User: The target is a CMP/dCMP-type deaminase domain-containing protein.

Target sequence: MRYLSGSEEKKALEYLTKVTQIALSSTCERSRCGSIIVQNDEIIGSGFNSPPQNKEESRRCSDPKESYHKKVKDTTCCVHAEQRAIIDALRNNSNQLSSSRLYFIRVDEDGIPLHAGKPYCTICSKMALDVGIEEFVLWHEDGICVYDTNEYNTLSFQYSE

Starting binder: NRRKLRDFKFKLMVIVDRLIAIAEKAGAEEIARKAESLKKQLSKIQDIPEDDPEYEEELRKAEKYVEDLVEELARALNQ

In silico complex, binder last:
Amino acid sequence: MRYLSGSEEKKALEYLTKVTQIALSSTCERSRCGSIIVQNDEIIGSGFNSPPQNKEESRRCSDPKESYHKKVKDTTCCVHAEQRAIIDALRNNSNQLSSSRLYFIRVDEDGIPLHAGKPYCTICSKMALDVGIEEFVLWHEDGICVYDTNEYNTLSFQYSE
Amino acid sequence: NRRKLRDFKFKLMVIVDRLIAIAEKAGAEEIARKAESLKKQLSKIQDIPEDDPEYEEELRKAEKYVEDLVEELARALNQ
């Protein structure tokens, strides 16, 4: 991983402000998120987290998690912003996914961006590896951080705390 | 400190993008153009070293301009 500076940081901030705007469309009750995928200075996919198909009847946030059988994996009802961005890119720009860069932002209830924690989403990073996304960009307290996607996947499986 | 100013700059950029989107949707072309100009101003602040007093001074100028545009847009939406 590496922190951006100079012109790279400047460009990444412009993309992160666009991701923040996308996150405002999220209907997630716990954590509103946005994501974009960029190739050759073009956004080739975008998404925010919400229930499948953006349908409120698919929302399960009020279900008690202990009511699910242990074979039920991924009890989160929302499709992740990263997953949606990948689906969008596959649908509209699939030939531009190889060597692309994914940006992620989470917002508070006022729509203001929050610092990201350590990599933790194994599902998002596995999908990103399979479609050829080369890098993940997170906004940490210390700055804008770029991860190699393979590194992000490894760190996600090693998540602690 | 410098991290707080950098975070503040990013938050101003977010607000300016929101202003552009609202102004464009409302057909307030002059306000949208001013907000685009302010977006460029915020981008140029990044060329100033974060420990230079000018960095904070330029951010405060940009903040004031944001406040003025928010008020201008609010007046335009009430007509």

Expert: All structures and binding outcomes here are predictions, with no affinity measurements behind them.

User: In the binder's first helix, K9 grazes target L13, K11 rests on target I112, and V14 on target T20 and P113. Is K9M+K11E+V14Y harmful or helpful?

Expert: Very harmful, the predictions say. No reliable pose emerges. Tyrosine may overcrowd valine's spot, but the replacements can't be judged separately.

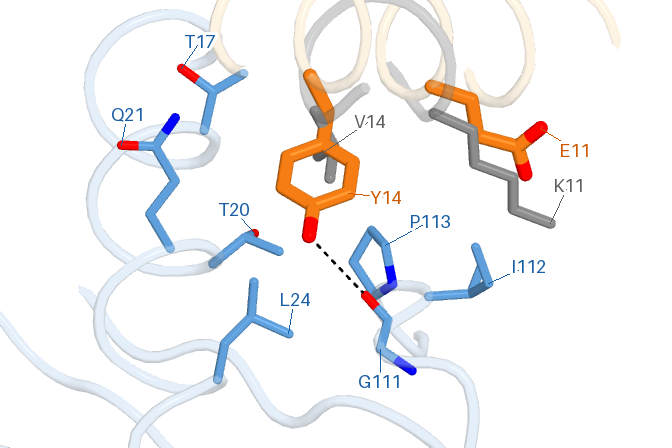
Binder V14Y and K11E near target T20, I112 and P113, with old side chains gray, new ones orange and target residues blue. The close-ups each come from a single predicted structure, whose polar contacts are dashed; the text follows the consensus of the predictions, so the two can differ.

User: Would I regret ordering R3F+V14R+K44I? Binder R3 forms a salt bridge with target D142, V14 meets target T20 and P113, and K44 has no steady contact.

Expert: Probably; predicted binding gets far worse, with no trustworthy placement. Removing the bridge or enlarging position 14 could be responsible.

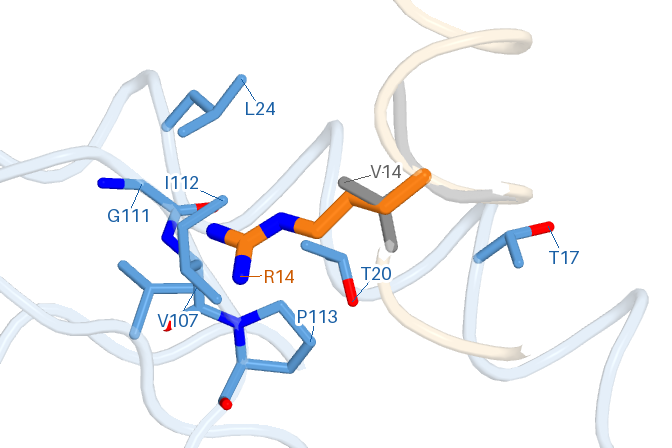
Binder V14R, overlaid on the earlier pose, near target T20 and P113.

User: Binder M13 lies against target L13 and T17, D17 hydrogen-bonds to target T17, and Q46 touches target K10. Say we engineer in M13L+D17L+Q46D. Gain, loss or no real change?

Expert: A predicted loss. Binder L13 keeps only target T17, while L17 and D46 merely brush the target. Despite new contacts elsewhere, binder F10 loses target I105, and binder D47 its salt bridge to target K10, which may contribute.

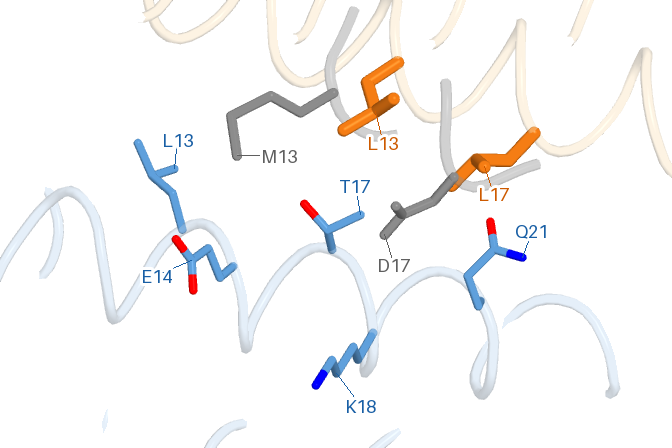
Binder M13L and D17L near target L13, T17 and Q21.

User: Binder R6 barely reaches target E9 and D142. What does R6K do to the complex?

Expert: It strengthens it in the model, becoming the baseline. The lysine forms a salt bridge with target E9; the shorter side chain probably positions its charge better.

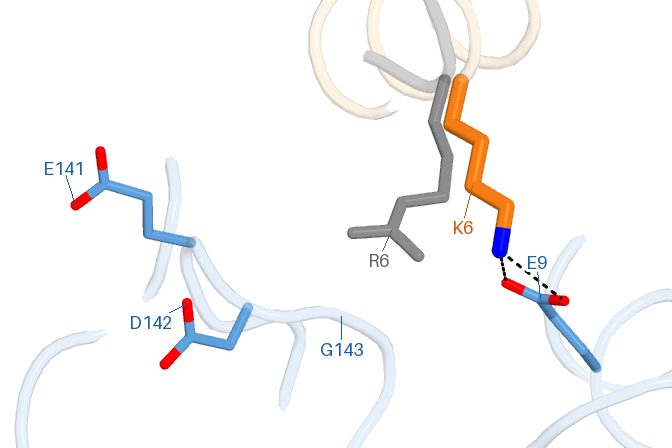
Binder R6K near target E9 and D142.

User: Binder S43, in the second helix, skims target K10 and E14. Does S43I hurt or help?

Expert: It is predicted to hurt. Isoleucine makes no lasting contact, though binder I15 now meets target I112. A hydrophobic group may gain little beside these charged residues.

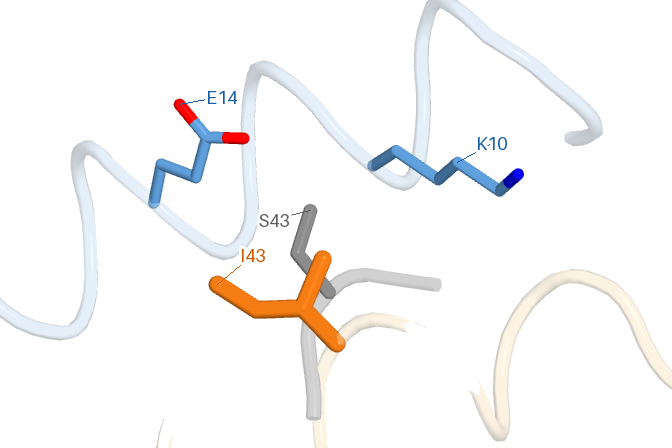
Binder S43I near target K10 and E14.

User: Binder E30, also in that helix, has no steady target contact. Would I regret E30R?

Expert: Not really; expected binding is unchanged, and the baseline stays. Arginine makes no contact either, which likely explains the indifference.

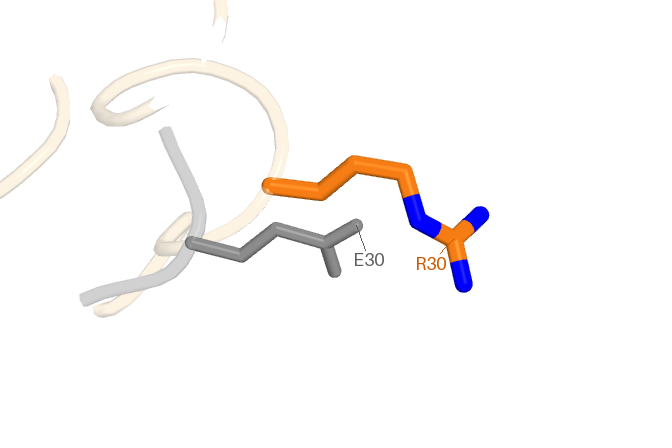
Binder E30R, with no target residue close enough to show.

User: Binder D7 hydrogen-bonds to target H115 and touches W139. Binder M13 meets target L13, while R18 lies on target L24 and hydrogen-bonds to G111's backbone. Gain or loss with D7I+M13T+R18M?

Expert: A large predicted loss, leaving the pose uncertain. Isoleucine and methionine can't reproduce those hydrogen bonds, a plausible cause, though no replacement is isolated.

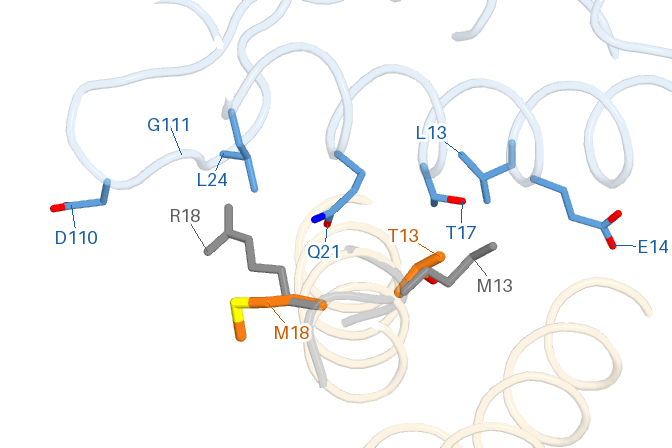
Binder R18M and M13T, overlaid on the earlier pose, near target L13, L24 and G111.

User: Binder Q46 hydrogen-bonds to target E9 and touches K10; binder N1 and K39 lack steady contacts. How does N1S+K39M+Q46A affect the complex's strength?

Expert: Predicted strength rises, and all three join the baseline. Binder A46 keeps target K10 without the hydrogen bond, while S1 and M39 stay off the target. The contacts don't explain the gain.

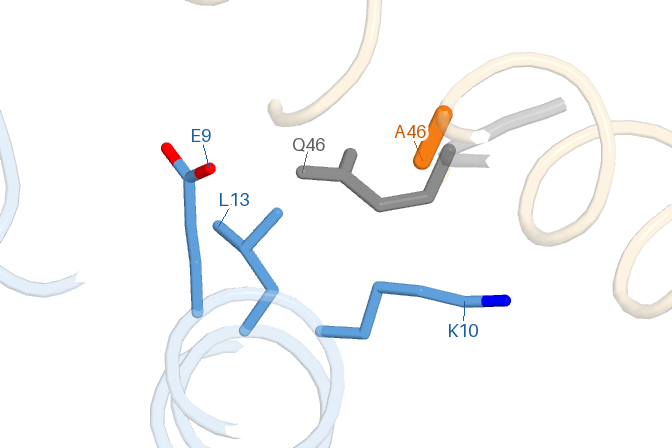
Binder Q46A near target E9 and K10.

User: On this baseline, binder S43 only grazes target K10. Is S43I harmful or helpful here?

Expert: Neither, by prediction, so serine stays. Isoleucine now lies against target K10 and E14, perhaps offsetting its earlier cost. A replacement's effect can depend on its background.

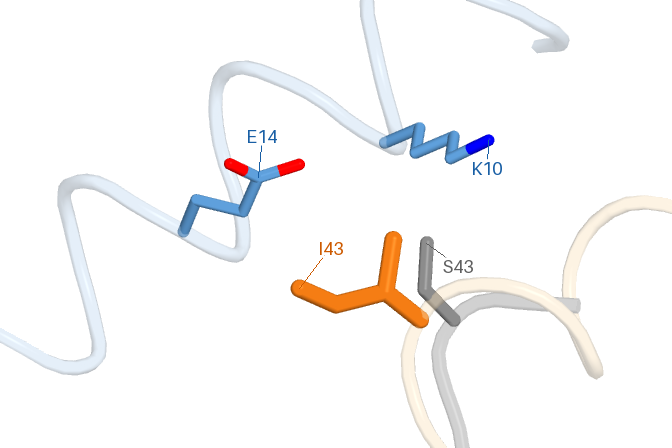
Binder S43I on the newer baseline, near target K10 and E14.

User: Binder D7 contacts target H115 and W139, K11 touches target I112 and P113, and D17 meets target T17. Would I regret ordering D7N+K11R+D17K?

Expert: Probably; modelled binding falls sharply, with no dependable pose. Two negative charges vanish, and D7 is again involved, suggesting without proving that it matters.

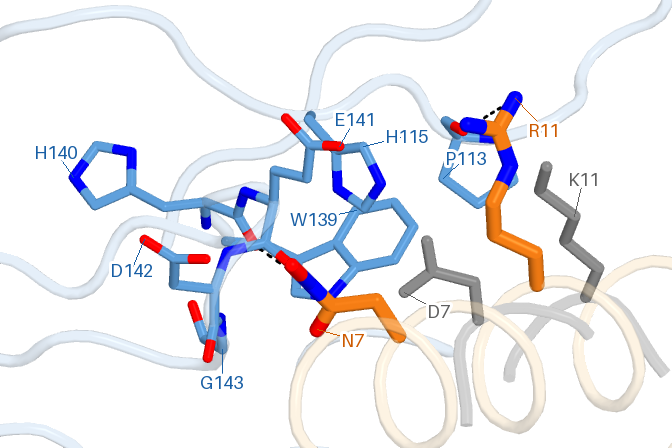
Binder D7N and K11R near target P113, H115 and W139.

User: Binder A46 sits against target K10. Say we introduce A46K: gain, loss or no change?

Expert: A large computed loss. The lysine still touches target K10, but binder D47's salt bridge to it disappears. The design with aspartate here also lost that bridge, so either charge may disturb the pairing.

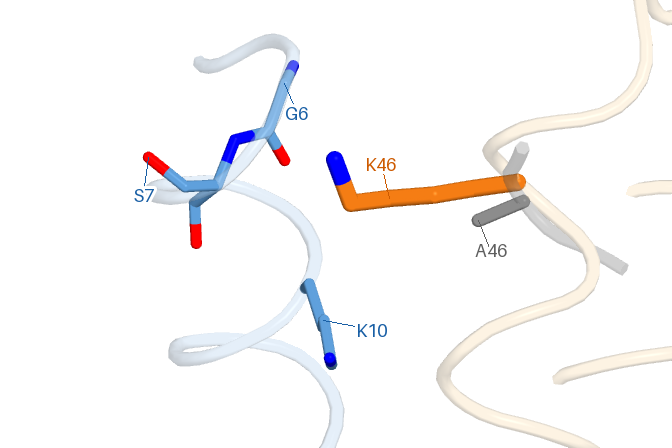
Binder A46K near target G6, S7 and K10.

User: Binder K11 rests on target I112 and P113. What does K11Y do to the complex?

Expert: It is predicted to strengthen it, and is carried forward. Tyrosine keeps both contacts and adds target W139. Its ring probably covers this hydrophobic patch better than lysine's flexible chain.

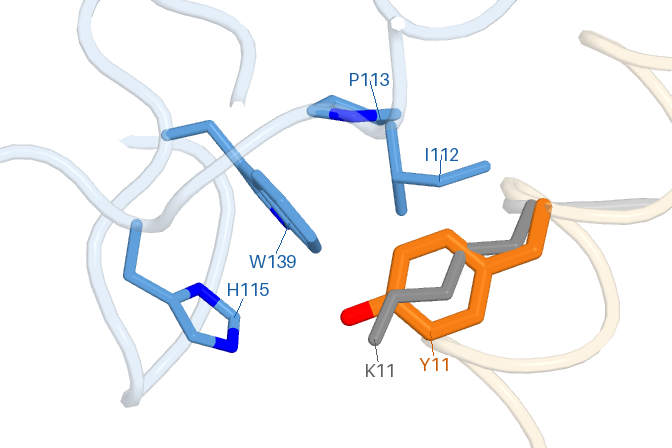
Binder K11Y near target I112, P113 and W139.

User: Binder R3 touches target D142 and hydrogen-bonds to its backbone, K9 grazes target L13, and loop residue E50 sits near like-charged target E9. Is R3H+K9I+E50Y harmful or helpful?

Expert: Neither, the model suggests, so the baseline holds. Binder H3 keeps the contact without the hydrogen bond, I9 still only grazes, and Y50 removes the charge repulsion. Binder S43 and D47 add contacts to target K10. Gains and losses may cancel.

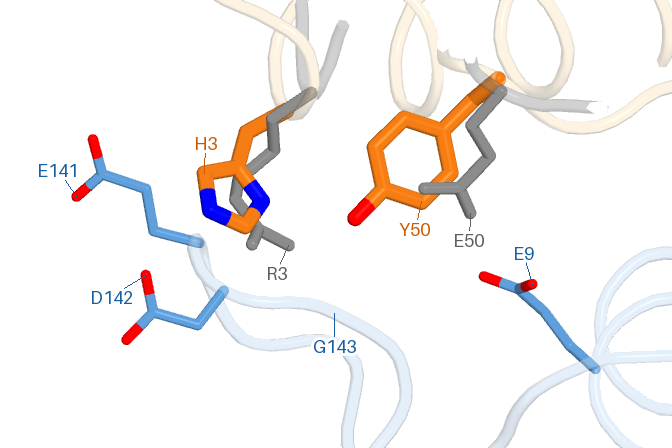
Binder R3H and E50Y near target D142 and E9.

User: Binder V14 nestles against target T20 and P113. Is V14T something I'd regret?

Expert: Not really; predicted binding holds level, and valine stays. Threonine keeps both contacts and adds target T17, while binder D17 gains hydrogen bonds to target Q21. Its valine-like shape probably preserves the fit.

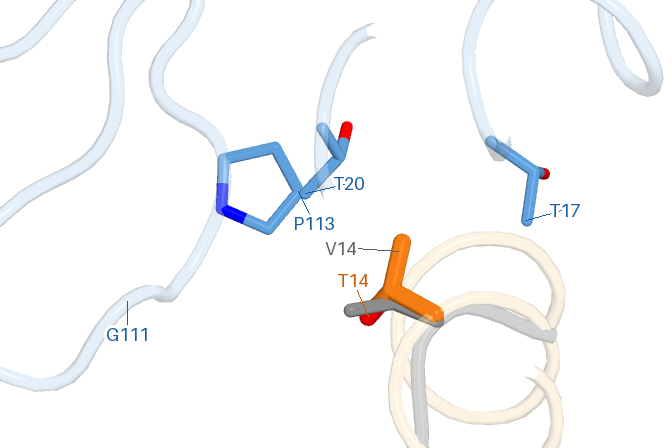
Binder V14T near target T17, T20 and P113.

User: Binder D47 forms a salt bridge with target K10. Suppose we make D47L. Gain or loss?

Expert: A large predicted loss. Leucine touches target G6, S7 and K10, and binder S43 settles against that lysine, but the extra packing apparently can't replace the charge pair.

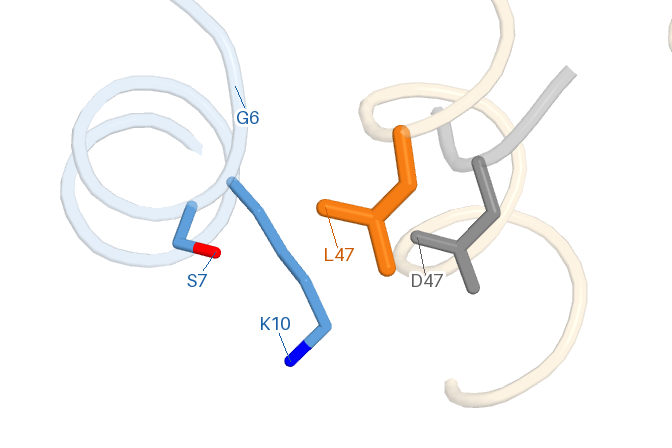
Binder D47L near target G6, S7 and K10.

User: Back at binder V14, against target T20 and P113, what does V14E do to the complex?

Expert: It greatly weakens it in the prediction, and no convincing pose remains. Glutamate probably forces a longer, charged group into a snug site, consistent with the tyrosine and arginine designs and with threonine being tolerated.

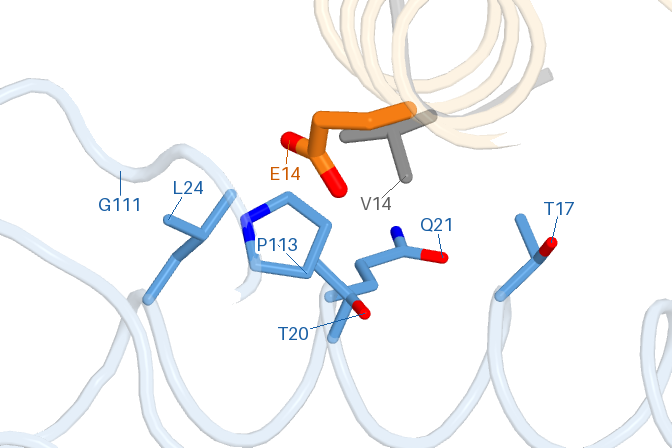
Binder V14E near target T20 and P113.

User: Binder K9 skims target L13; L19 and D51 have no steady contacts. Is K9H+L19M+D51S harmful or helpful?

Expert: Helpful, by prediction, making this the baseline. Binder H9 packs against target L13, and binder D47 adds packing on target K10, while M19 and S51 stay off the target. Closer packing may help, but no single replacement can take the credit.

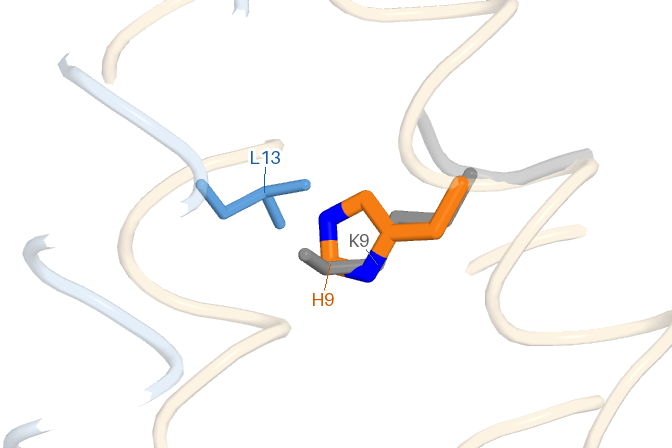
Binder K9H beside target L13.

User: Which design is best overall, and what does this target want?

Expert: That last one, with far better predicted binding than the start and a confidently modelled interface. It carries N1S+R6K+K9H+K11Y+L19M+K39M+Q46A+D51S.

Final binder: SRRKLKDFHFYLMVIVDRMIAIAEKAGAEEIARKAESLMKQLSKIADIPESDPEYEEELRKAEKYVEDLVEELARALNQ

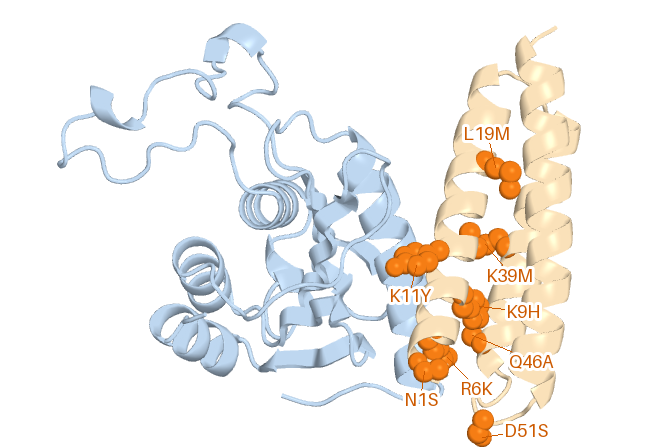
The final complex, target pale blue and binder pale orange, with side chains that differ from the start as orange spheres.

The predictions favor a hydrophobic center on the binder's first helix. F10, never replaced, contacts target L13, L16, T17, I105, P113 and W139. Beside it, they favor an aromatic ring at binder position 11, against target I112, P113 and W139, and a small branched residue at 14, against target T20 and P113.

Around that center, they favor charge pairs: binder K6 with target E9, and binder D47 with target K10, alongside a small neutral residue at binder position 46. Binder D7 and R18, which hydrogen-bond to target H115 and G111, look worth keeping, though they were only replaced in combinations.

They disfavor bulk or charge at binder position 14, lysine at 46, and trading the salt bridge at 47 for hydrophobic contact.